A tryptophan, set in a strand beside a serine and a glycine, is the most distinctive residue of this site on a DUF5043 domain-containing protein from Bacteroides intestinalis. The binder is a 91-residue minibinder. All structures and outcomes here come from computation, with no assay behind them.

Target sequence: MLITLYNKENKWTYEDMIYKSTGKYYAPSIYEEKKLNPIIDDEYMTRKVLFIIDNAFTKDMTKQFGENELHTTMYLDPNTGKVVEVNFQFTTFSPYAQIPLSVYRNIEVQLKEKISYAPTKVGKQLNYIMLSWGQTPKGASEFSVVPSPSN

Starting binder: GRRRKKVILIQIRAHPQPGNITIVRIEVFLKPPDGTRIQLIGLEYTVTNPFTVDIDKDDDDNLTITVRDANGVVGTTTFPDVEYDGPVEVQ

Predicted structure:
């Protein structure tokens, strides 16, 4: 059974992603997904997303994860590329179901505060931009630092 | 290859229309072996009710999604050489 953990004020979690002017569904085929990328890829920003998620968990928490991945979804404003909504998905038997909600709230707050991507022409046409990541969080470390563009 | 793309979620959305028709959207969430960003692949079919969606993985790890309606097969999409252990969600 899948759990979707989201802020009750979120409005996009169960909405279709559509082109605003036509109402057509955003549905890239396996041959179109790269061409229809809604954001300009940004390795620095992606490392920052992964870092925020990694560092929200203590090392003790991560001991139970094994190979289980946390599925994190961000919903971006199509004009600004800023993170507006966040959700997390995992199964009811996942070790992520045992993590305090405050950890997920902290991730949500940081992503909304610190993360943005430049929308492409395609991305600007959508009602929202959805980006999803899967990772096994590594936990906070004394050597975990926010990636720098110059590095 | 050594590591394969992983299908982590398949989401099926049905949108009833006039005239005994349904628009079926299928969202496949794929994680590349060397990346953490999950790719969204969209499938869309217009079907005559009733319809079925069959998700099958063969012995070669090819995942095939087949949509059928009252008139037969509407469409088939195959994701070759994938790991699939994710849930199916219907809305």
């Amino acid at each position: 059974m899948l759990i979707t953990l989201y802020n009750k004020e979120n409005k996009w979690t169960y909405e279709d992603m559509i082109y605003k002017s036509t109402g057509k569904y955003y549905a890239p085929s396996i041959y179109e997904e790269k061409k229809l990328n809604p954001i300009i890829d940004d390795e620095y920003m992606t490392r920052k997303v992964l870092f925020i998620i990694d560092n929200a968990f203590t090392k003790d928490m991560t001991k139970q994860f094994g190979e289980n991945e946390l599925h994190t979804t961000m919903y971006l404003d199509p004009n600004t590329g800023k993170v507006v909504e966040v959700n997390f998905q995992f199964t009811t038997f996942s070790p992520y179901a045992q993590i305090p909600l405050s950890v997920y709230r902290n991730i949500e707050v940081q992503l909304k505060e610190k993360i943005s991507y430049a929308p492409t022409k395609v991305g600007k046409q959508l009602n929202y931009i959805m980006l999803s990541w899967g990772q096994t969080p590594k936990g906070a470390s004394e050597f975990s630092v926010v990636p720098s563009p110059s590095n | 290859g050594r590591r394969r793309k992983k299908v982590i979620l398949i989401q099926i959305r049905a949108h009833p229309q006039p005239g005994n028709i349904t628009i079926v959207r299928i969202e496949v969430f794929l994680k590349p072996p060397d990346g953490t960003r999950i790719q969204l692949i969209g499938l869309e079919y217009t079907v005559t009710n009733p319809f079925t969606v069959d998700i099958d993985k063969d012995d070669d790890d090819n995942l095939t999604i087949t949509v059928r309606d009252a008139n037969g097969v509407v469409g088939t999409t195959t994701f070759p050489d994938v790991e699939y252990d994710g849930p199916v969600e219907v809305q």

At the start, binder residues 36 to 38 run along that tryptophan, Trp133, and its neighbours, while the binder's Arg13, His15 and Arg25 gather around the target's Asp16. Each variant alters the binder and is compared with the working design, the best one so far.

What do Arg37Leu and Pro87Val do to the starting design?

Prediction: The variant is far less likely to bind, by the model, and is set aside. Arg37 lies against the target's Ile39 and Trp133, with a hydrogen bond to Asn37 and a salt bridge to Asp41. Leucine can make neither polar link, a plausible cause, though Pro87, which touches target Leu2, changes too. The variant has no reliable placement on the target.

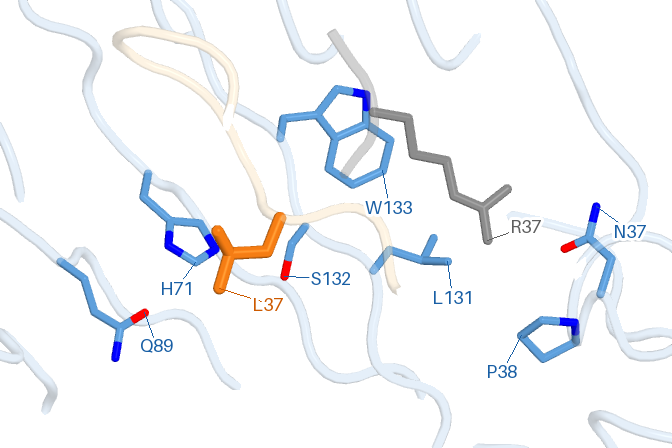
Arg37Leu laid onto the earlier design's pose near target Asn37 and Trp133, with the old side chain gray, the new one orange and target residues blue. Throughout, dashed lines are the polar contacts of just the one model drawn; the text follows the consensus of the predictions, so the two can differ.

How does the binder fare with Gly1Met, Glu27Leu, Lys31Glu and Thr36Pro?

Prediction: It is predicted to bind better and becomes the working design. Loop residue Pro36 keeps threonine's contact with target Leu50 and its backbone hydrogen bond to Gly134, and also reaches Trp133. Proline's nonpolar ring may suit this pocket. The gain comes despite Glu31 trading a salt bridge with target Glu69 for a like-charge pairing. Positions 1 and 27 make no steady contact, and no single change can be credited.

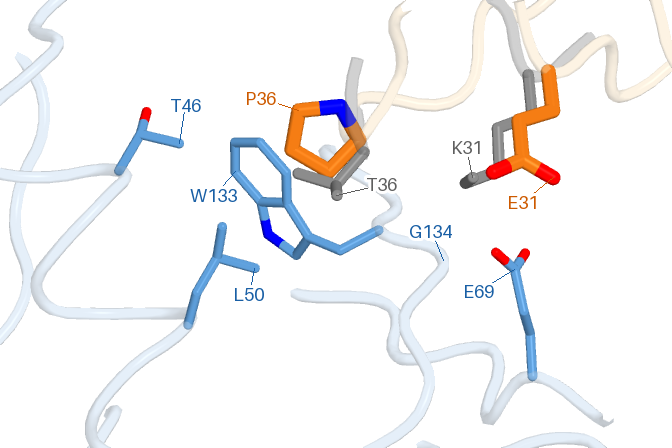
Thr36Pro and Lys31Glu beside target Leu50, Glu69, Trp133 and Gly134.

What follows from Leu40His and Gly42Glu, both in the third strand?

Prediction: This pair underperforms badly in silico and is dropped. His40 touches target residues 130 to 132 and hydrogen-bonds to Ser132, where leucine made only glancing contacts. But Glu42, now against target Ala27, loses glycine's backbone hydrogen bond to Pro28. The binder's Phe29 also leaves target Met130, and its Ile41 leaves Ser29. A new hydrogen bond from binder Gln39 to target Glu33 apparently cannot compensate.

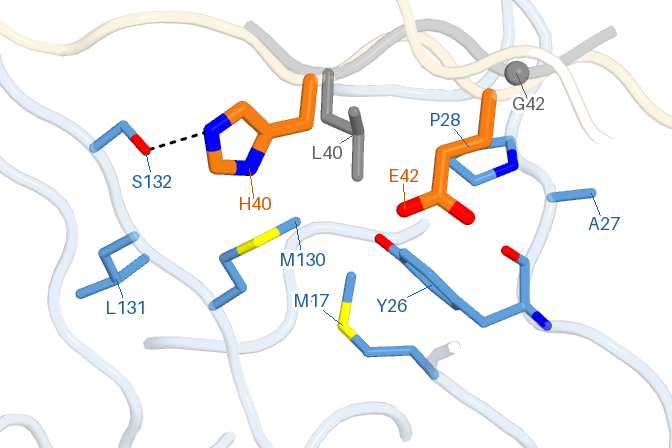
Leu40His and Gly42Glu among target Ala27, Pro28, Met130 and Ser132.

What happens with Ile41Val and Glu44Asp?

Prediction: A much weaker binder is expected, so neither change stays. Ile41 rests on the target's Ser29 and Ile30, and Glu44 grazes its Tyr25. Each replacement is one carbon shorter and may fall short of its partners. With no dependable model of the complex, the size of the loss is hard to explain.

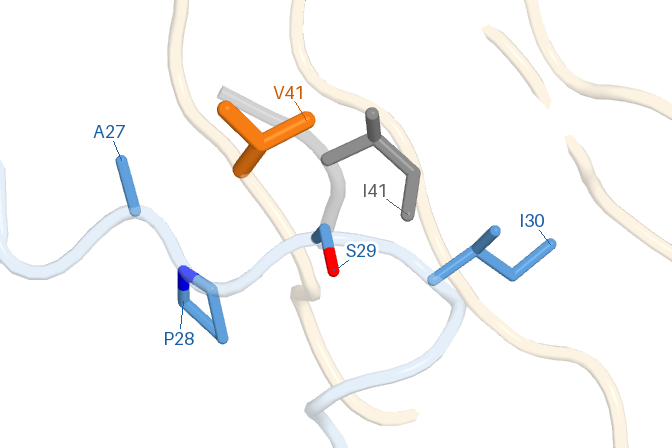
Ile41Val next to target Ser29 and Ile30.

Where do Pro36Ser and Gly42Phe leave the design?

Prediction: It is predicted to bind far more weakly, and the working design stands. Serine offers less nonpolar surface than proline to the target's Leu50 and Trp133. Phenylalanine puts a large ring where glycine lets the backbone bond to target Pro28. Either could explain why no clear binding position emerges.

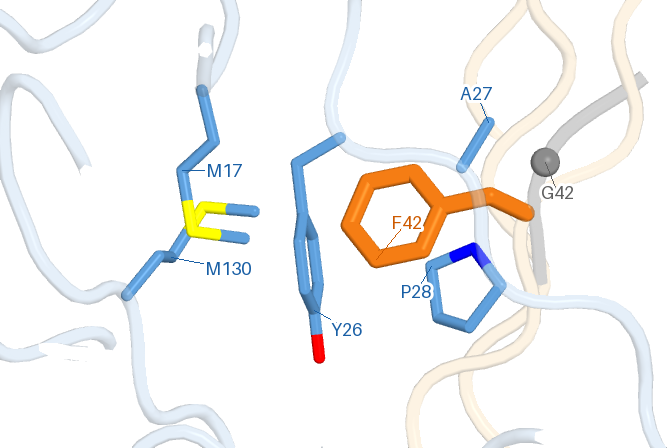
Gly42Phe near target Ala27 and Pro28.

How do Arg25Lys and Phe29Tyr, in the second strand, compare?

Prediction: By the model, binding is much less likely, and both are discarded. Arg25 forms a salt bridge with target Asp16, lies against Tyr25 and hydrogen-bonds to the Tyr26 backbone. Lysine keeps the charge but lacks the flat, multi-donor guanidinium group. Tyrosine adds a hydroxyl to a ring that sits against target His71 and Met130. The variant's placement is uncertain, so both explanations are tentative.

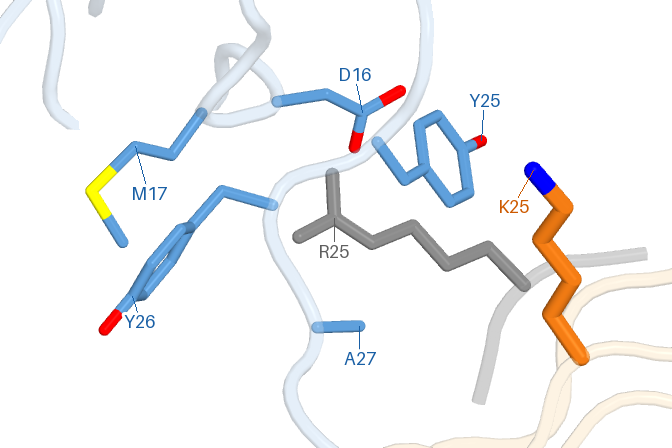
Arg25Lys with target Asp16, Tyr25 and Tyr26.

What is the effect of Glu83Asp and Pro87Asn?

Prediction: The variant outperforms the working design in silico and replaces it. Position 83 has no steady target contact before or after, and Asn87 touches target Leu2 just as proline did. The contacts do not explain the gain from these two loop changes.

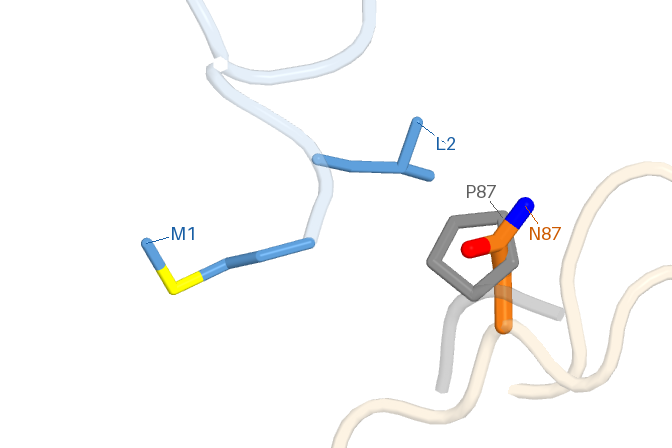
Pro87Asn beside target Met1 and Leu2.

What comes of Arg25Ser and Glu89Tyr?

Prediction: The design is predicted to bind far worse, and the changes are not kept. Ser25 loses the salt bridge to target Asp16 and only brushes Tyr25, although binder Arg13 gains contact with Asp16. Position 89 swaps faint contacts with target Leu2, Thr4 and Gln89 for a faint one with Tyr14. Losing the arginine's charge and reach is the likelier cause.

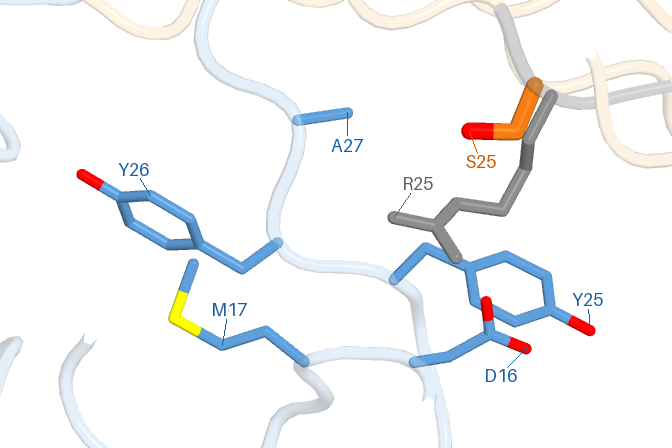
Arg25Ser facing target Asp16 and Tyr25.

How does the design respond to His15Phe and Glu89Arg?

Prediction: It is expected to be a far weaker binder and goes no further. His15, in the first strand, hydrogen-bonds to target Asp16 and rests against Tyr25. Phenylalanine keeps a ring but cannot donate that bond. Arg89 reverses a charge at a position with only light contacts. No trustworthy pose results, so the blame is unresolved.

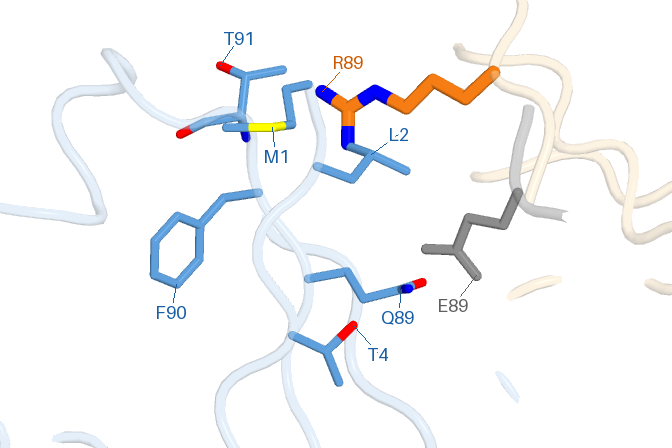
Glu89Arg laid onto the earlier design's pose near target Leu2, Thr4 and Gln89.

What about Phe29Asp with Asn87Glu?

Prediction: In silico, the variant underperforms by a wide margin and is left behind. Phe29 covers target Met130, and Asn87 touches target Leu2. Both changes put a negative charge beside a nonpolar side chain, which is probably unfavourable, and the binder finds no convincing position on the target.

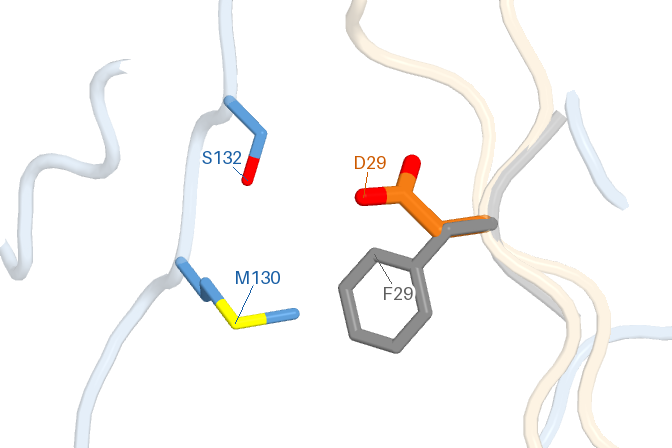
Phe29Asp laid onto the earlier design's pose by target Met130 and Ser132.

What do Arg25Phe, Glu31Gln, Glu44Asp and Gln91Asn do together?

Prediction: Binding is predicted to be much weaker, and none is retained. Phe25 cannot form arginine's salt bridge with target Asp16. Gln31 should ease the repulsion from target Glu69, while the other two changes shorten side chains that skim target Tyr25 and Tyr14. The lost salt bridge is a natural suspect, but the modelled complex is too uncertain to tell.

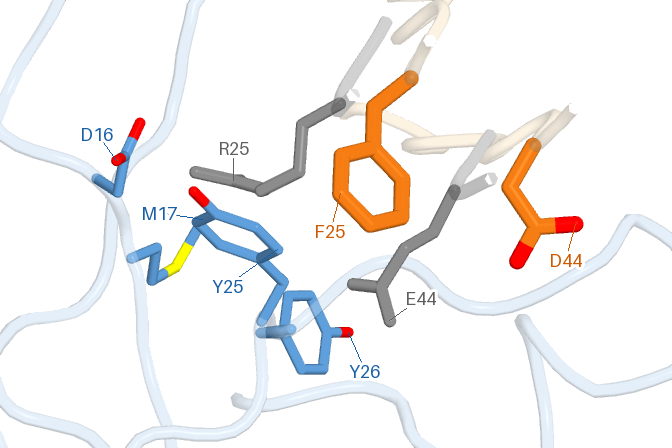
Arg25Phe and Glu44Asp around target Asp16 and Tyr25.

How do His15Lys and Gly42Phe turn out?

Prediction: The model makes this variant far less likely to bind, so the working design is unchanged. Lysine could pair with target Asp16 but has no ring to lay against Tyr25, as histidine does. Phenylalanine may crowd the backbone's approach to target Pro28. There is no reliable pose to separate the two effects.

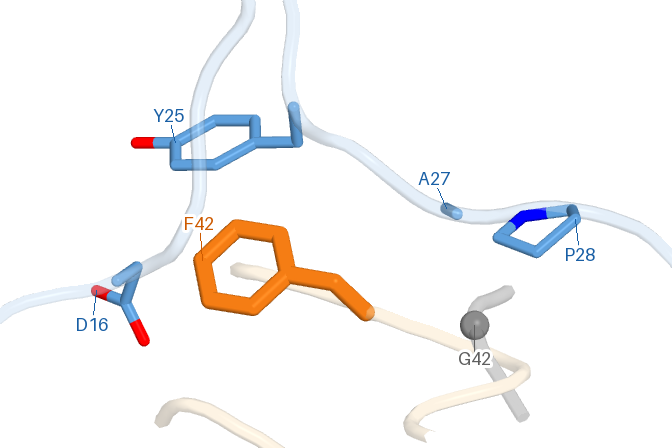
Gly42Phe with target Tyr25, Ala27 and Pro28.

What do Gln11Arg and Glu31Lys bring?

Prediction: This variant is predicted to bind more tightly, and both changes carry forward. Restoring Lys31 turns the like-charge pairing with target Glu69 back into a salt bridge and regains contact with Gly134. Arg11 lightly touches target Thr13, Gln89 and Met130, where glutamine had no steady partner, and binder Phe29 gains contact with target His71. The charge match probably helps, though it is not tested alone.

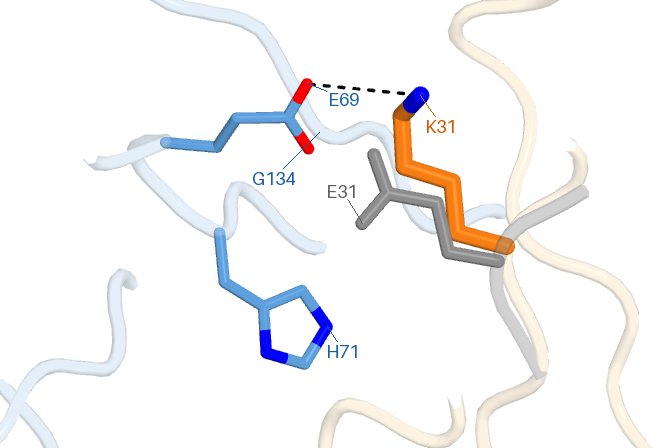
Glu31Lys near target Glu69, His71 and Gly134.

What results from Ile8Val and Ala14Arg, in the first strand?

Prediction: A stronger binder is expected, and it takes over as the working design. Val8 sits against target His71, which Ile8 was only grazing by this stage. Position 14 makes no steady contact either way, but binder Arg11 now forms a salt bridge with target Asp16. A small shift in how the strand sits could account for both new contacts.

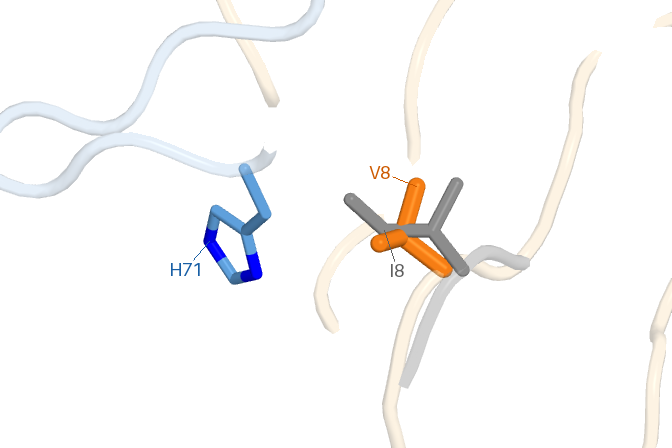
Ile8Val against target His71.

How do Val8Ala and Leu40Met affect the design?

Prediction: It is predicted to bind much worse, and the pair is rejected. Ala8 loses contact with target His71, whereas Met40 touches target Met130 as leucine did. The binder also loses the Arg11 salt bridge to target Asp16 and the contact of Leu27 with target Met130. Alanine may be too small to hold the strand in place, though methionine could contribute.

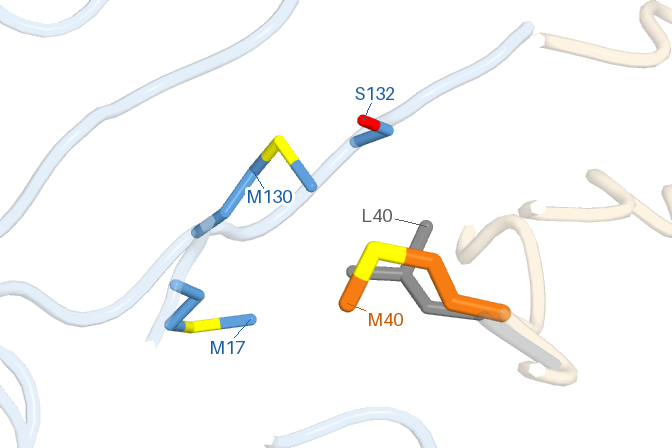
Leu40Met beside target Met17, Met130 and Ser132.

What happens with Val8Ser, Arg25Phe, Gly42Leu and Asn87Val?

Prediction: The variant falls far short of the working design in silico and is not adopted. Ser8 offers less surface to target His71, Phe25 cannot pair with Asp16, and Leu42 adds bulk beside Pro28. Asn87 had only brushed target Thr91. No credible pose emerges, and several changes could be responsible.

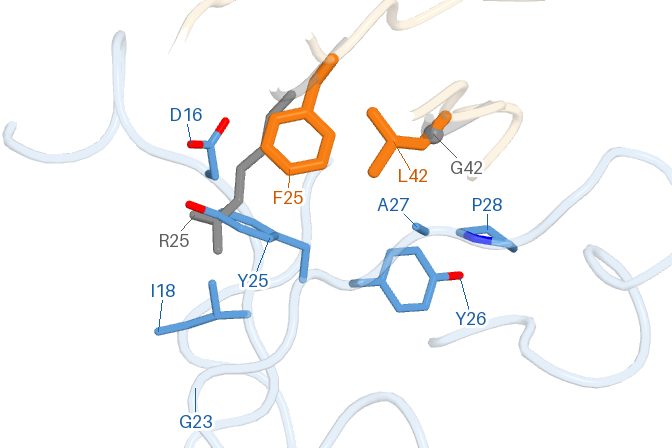
Gly42Leu and Arg25Phe among target Asp16, Tyr25 and Pro28.

The best design overall is the one reached with Ile8Val and Ala14Arg, which also carries Gly1Met, Gln11Arg, Glu27Leu, Thr36Pro, Glu83Asp and Pro87Asn. It is predicted to bind far better than the start, with a confidently modelled interface.

Final binder: MRRRKKVVLIRIRRHPQPGNITIVRILVFLKPPDGPRIQLIGLEYTVTNPFTVDIDKDDDDNLTITVRDANGVVGTTTFPDVDYDGNVEVQ

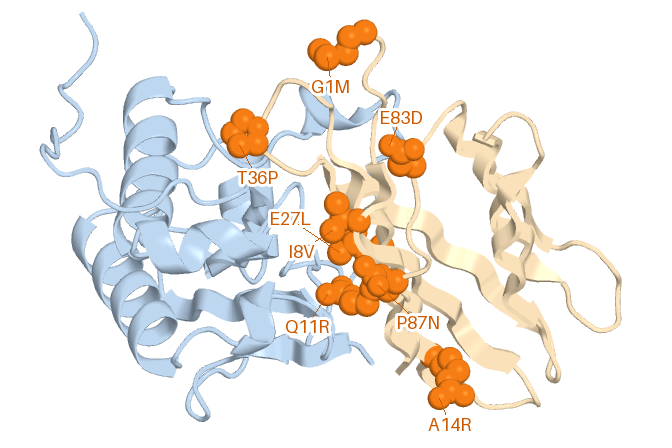
The final complex, with the target pale blue, the binder pale orange and side chains that differ from the start as orange spheres.

What does this target want from a binder?

The predictions favor positive charge and hydrogen-bond donors facing its acidic residues. Binder Arg11, Arg13, His15 and Arg25 surround target Asp16, with Arg25 also lying against Tyr25. Binder Lys31 pairs with target Glu69, and Arg37 with Asp41.

Elsewhere they favor nonpolar side chains of the right size. Binder Pro36 meets target Leu50 and Trp133, Val8, Phe29 and Ile38 meet His71, Leu27, Phe29 and Leu40 cover Met130, and Ile41 meets Ile30. Backbone hydrogen bonds tie binder positions 36, 38 and 42 to target Gly134, Ser132 and Pro28.

The predictions argue against giving Gly42 a side chain, replacing His15, Arg25 or Arg37, shrinking position 8 below valine, or making position 29 more polar. Even conservative swaps appear in variants with large predicted losses. Because every variant combines changes, these preferences remain inferences rather than isolated effects.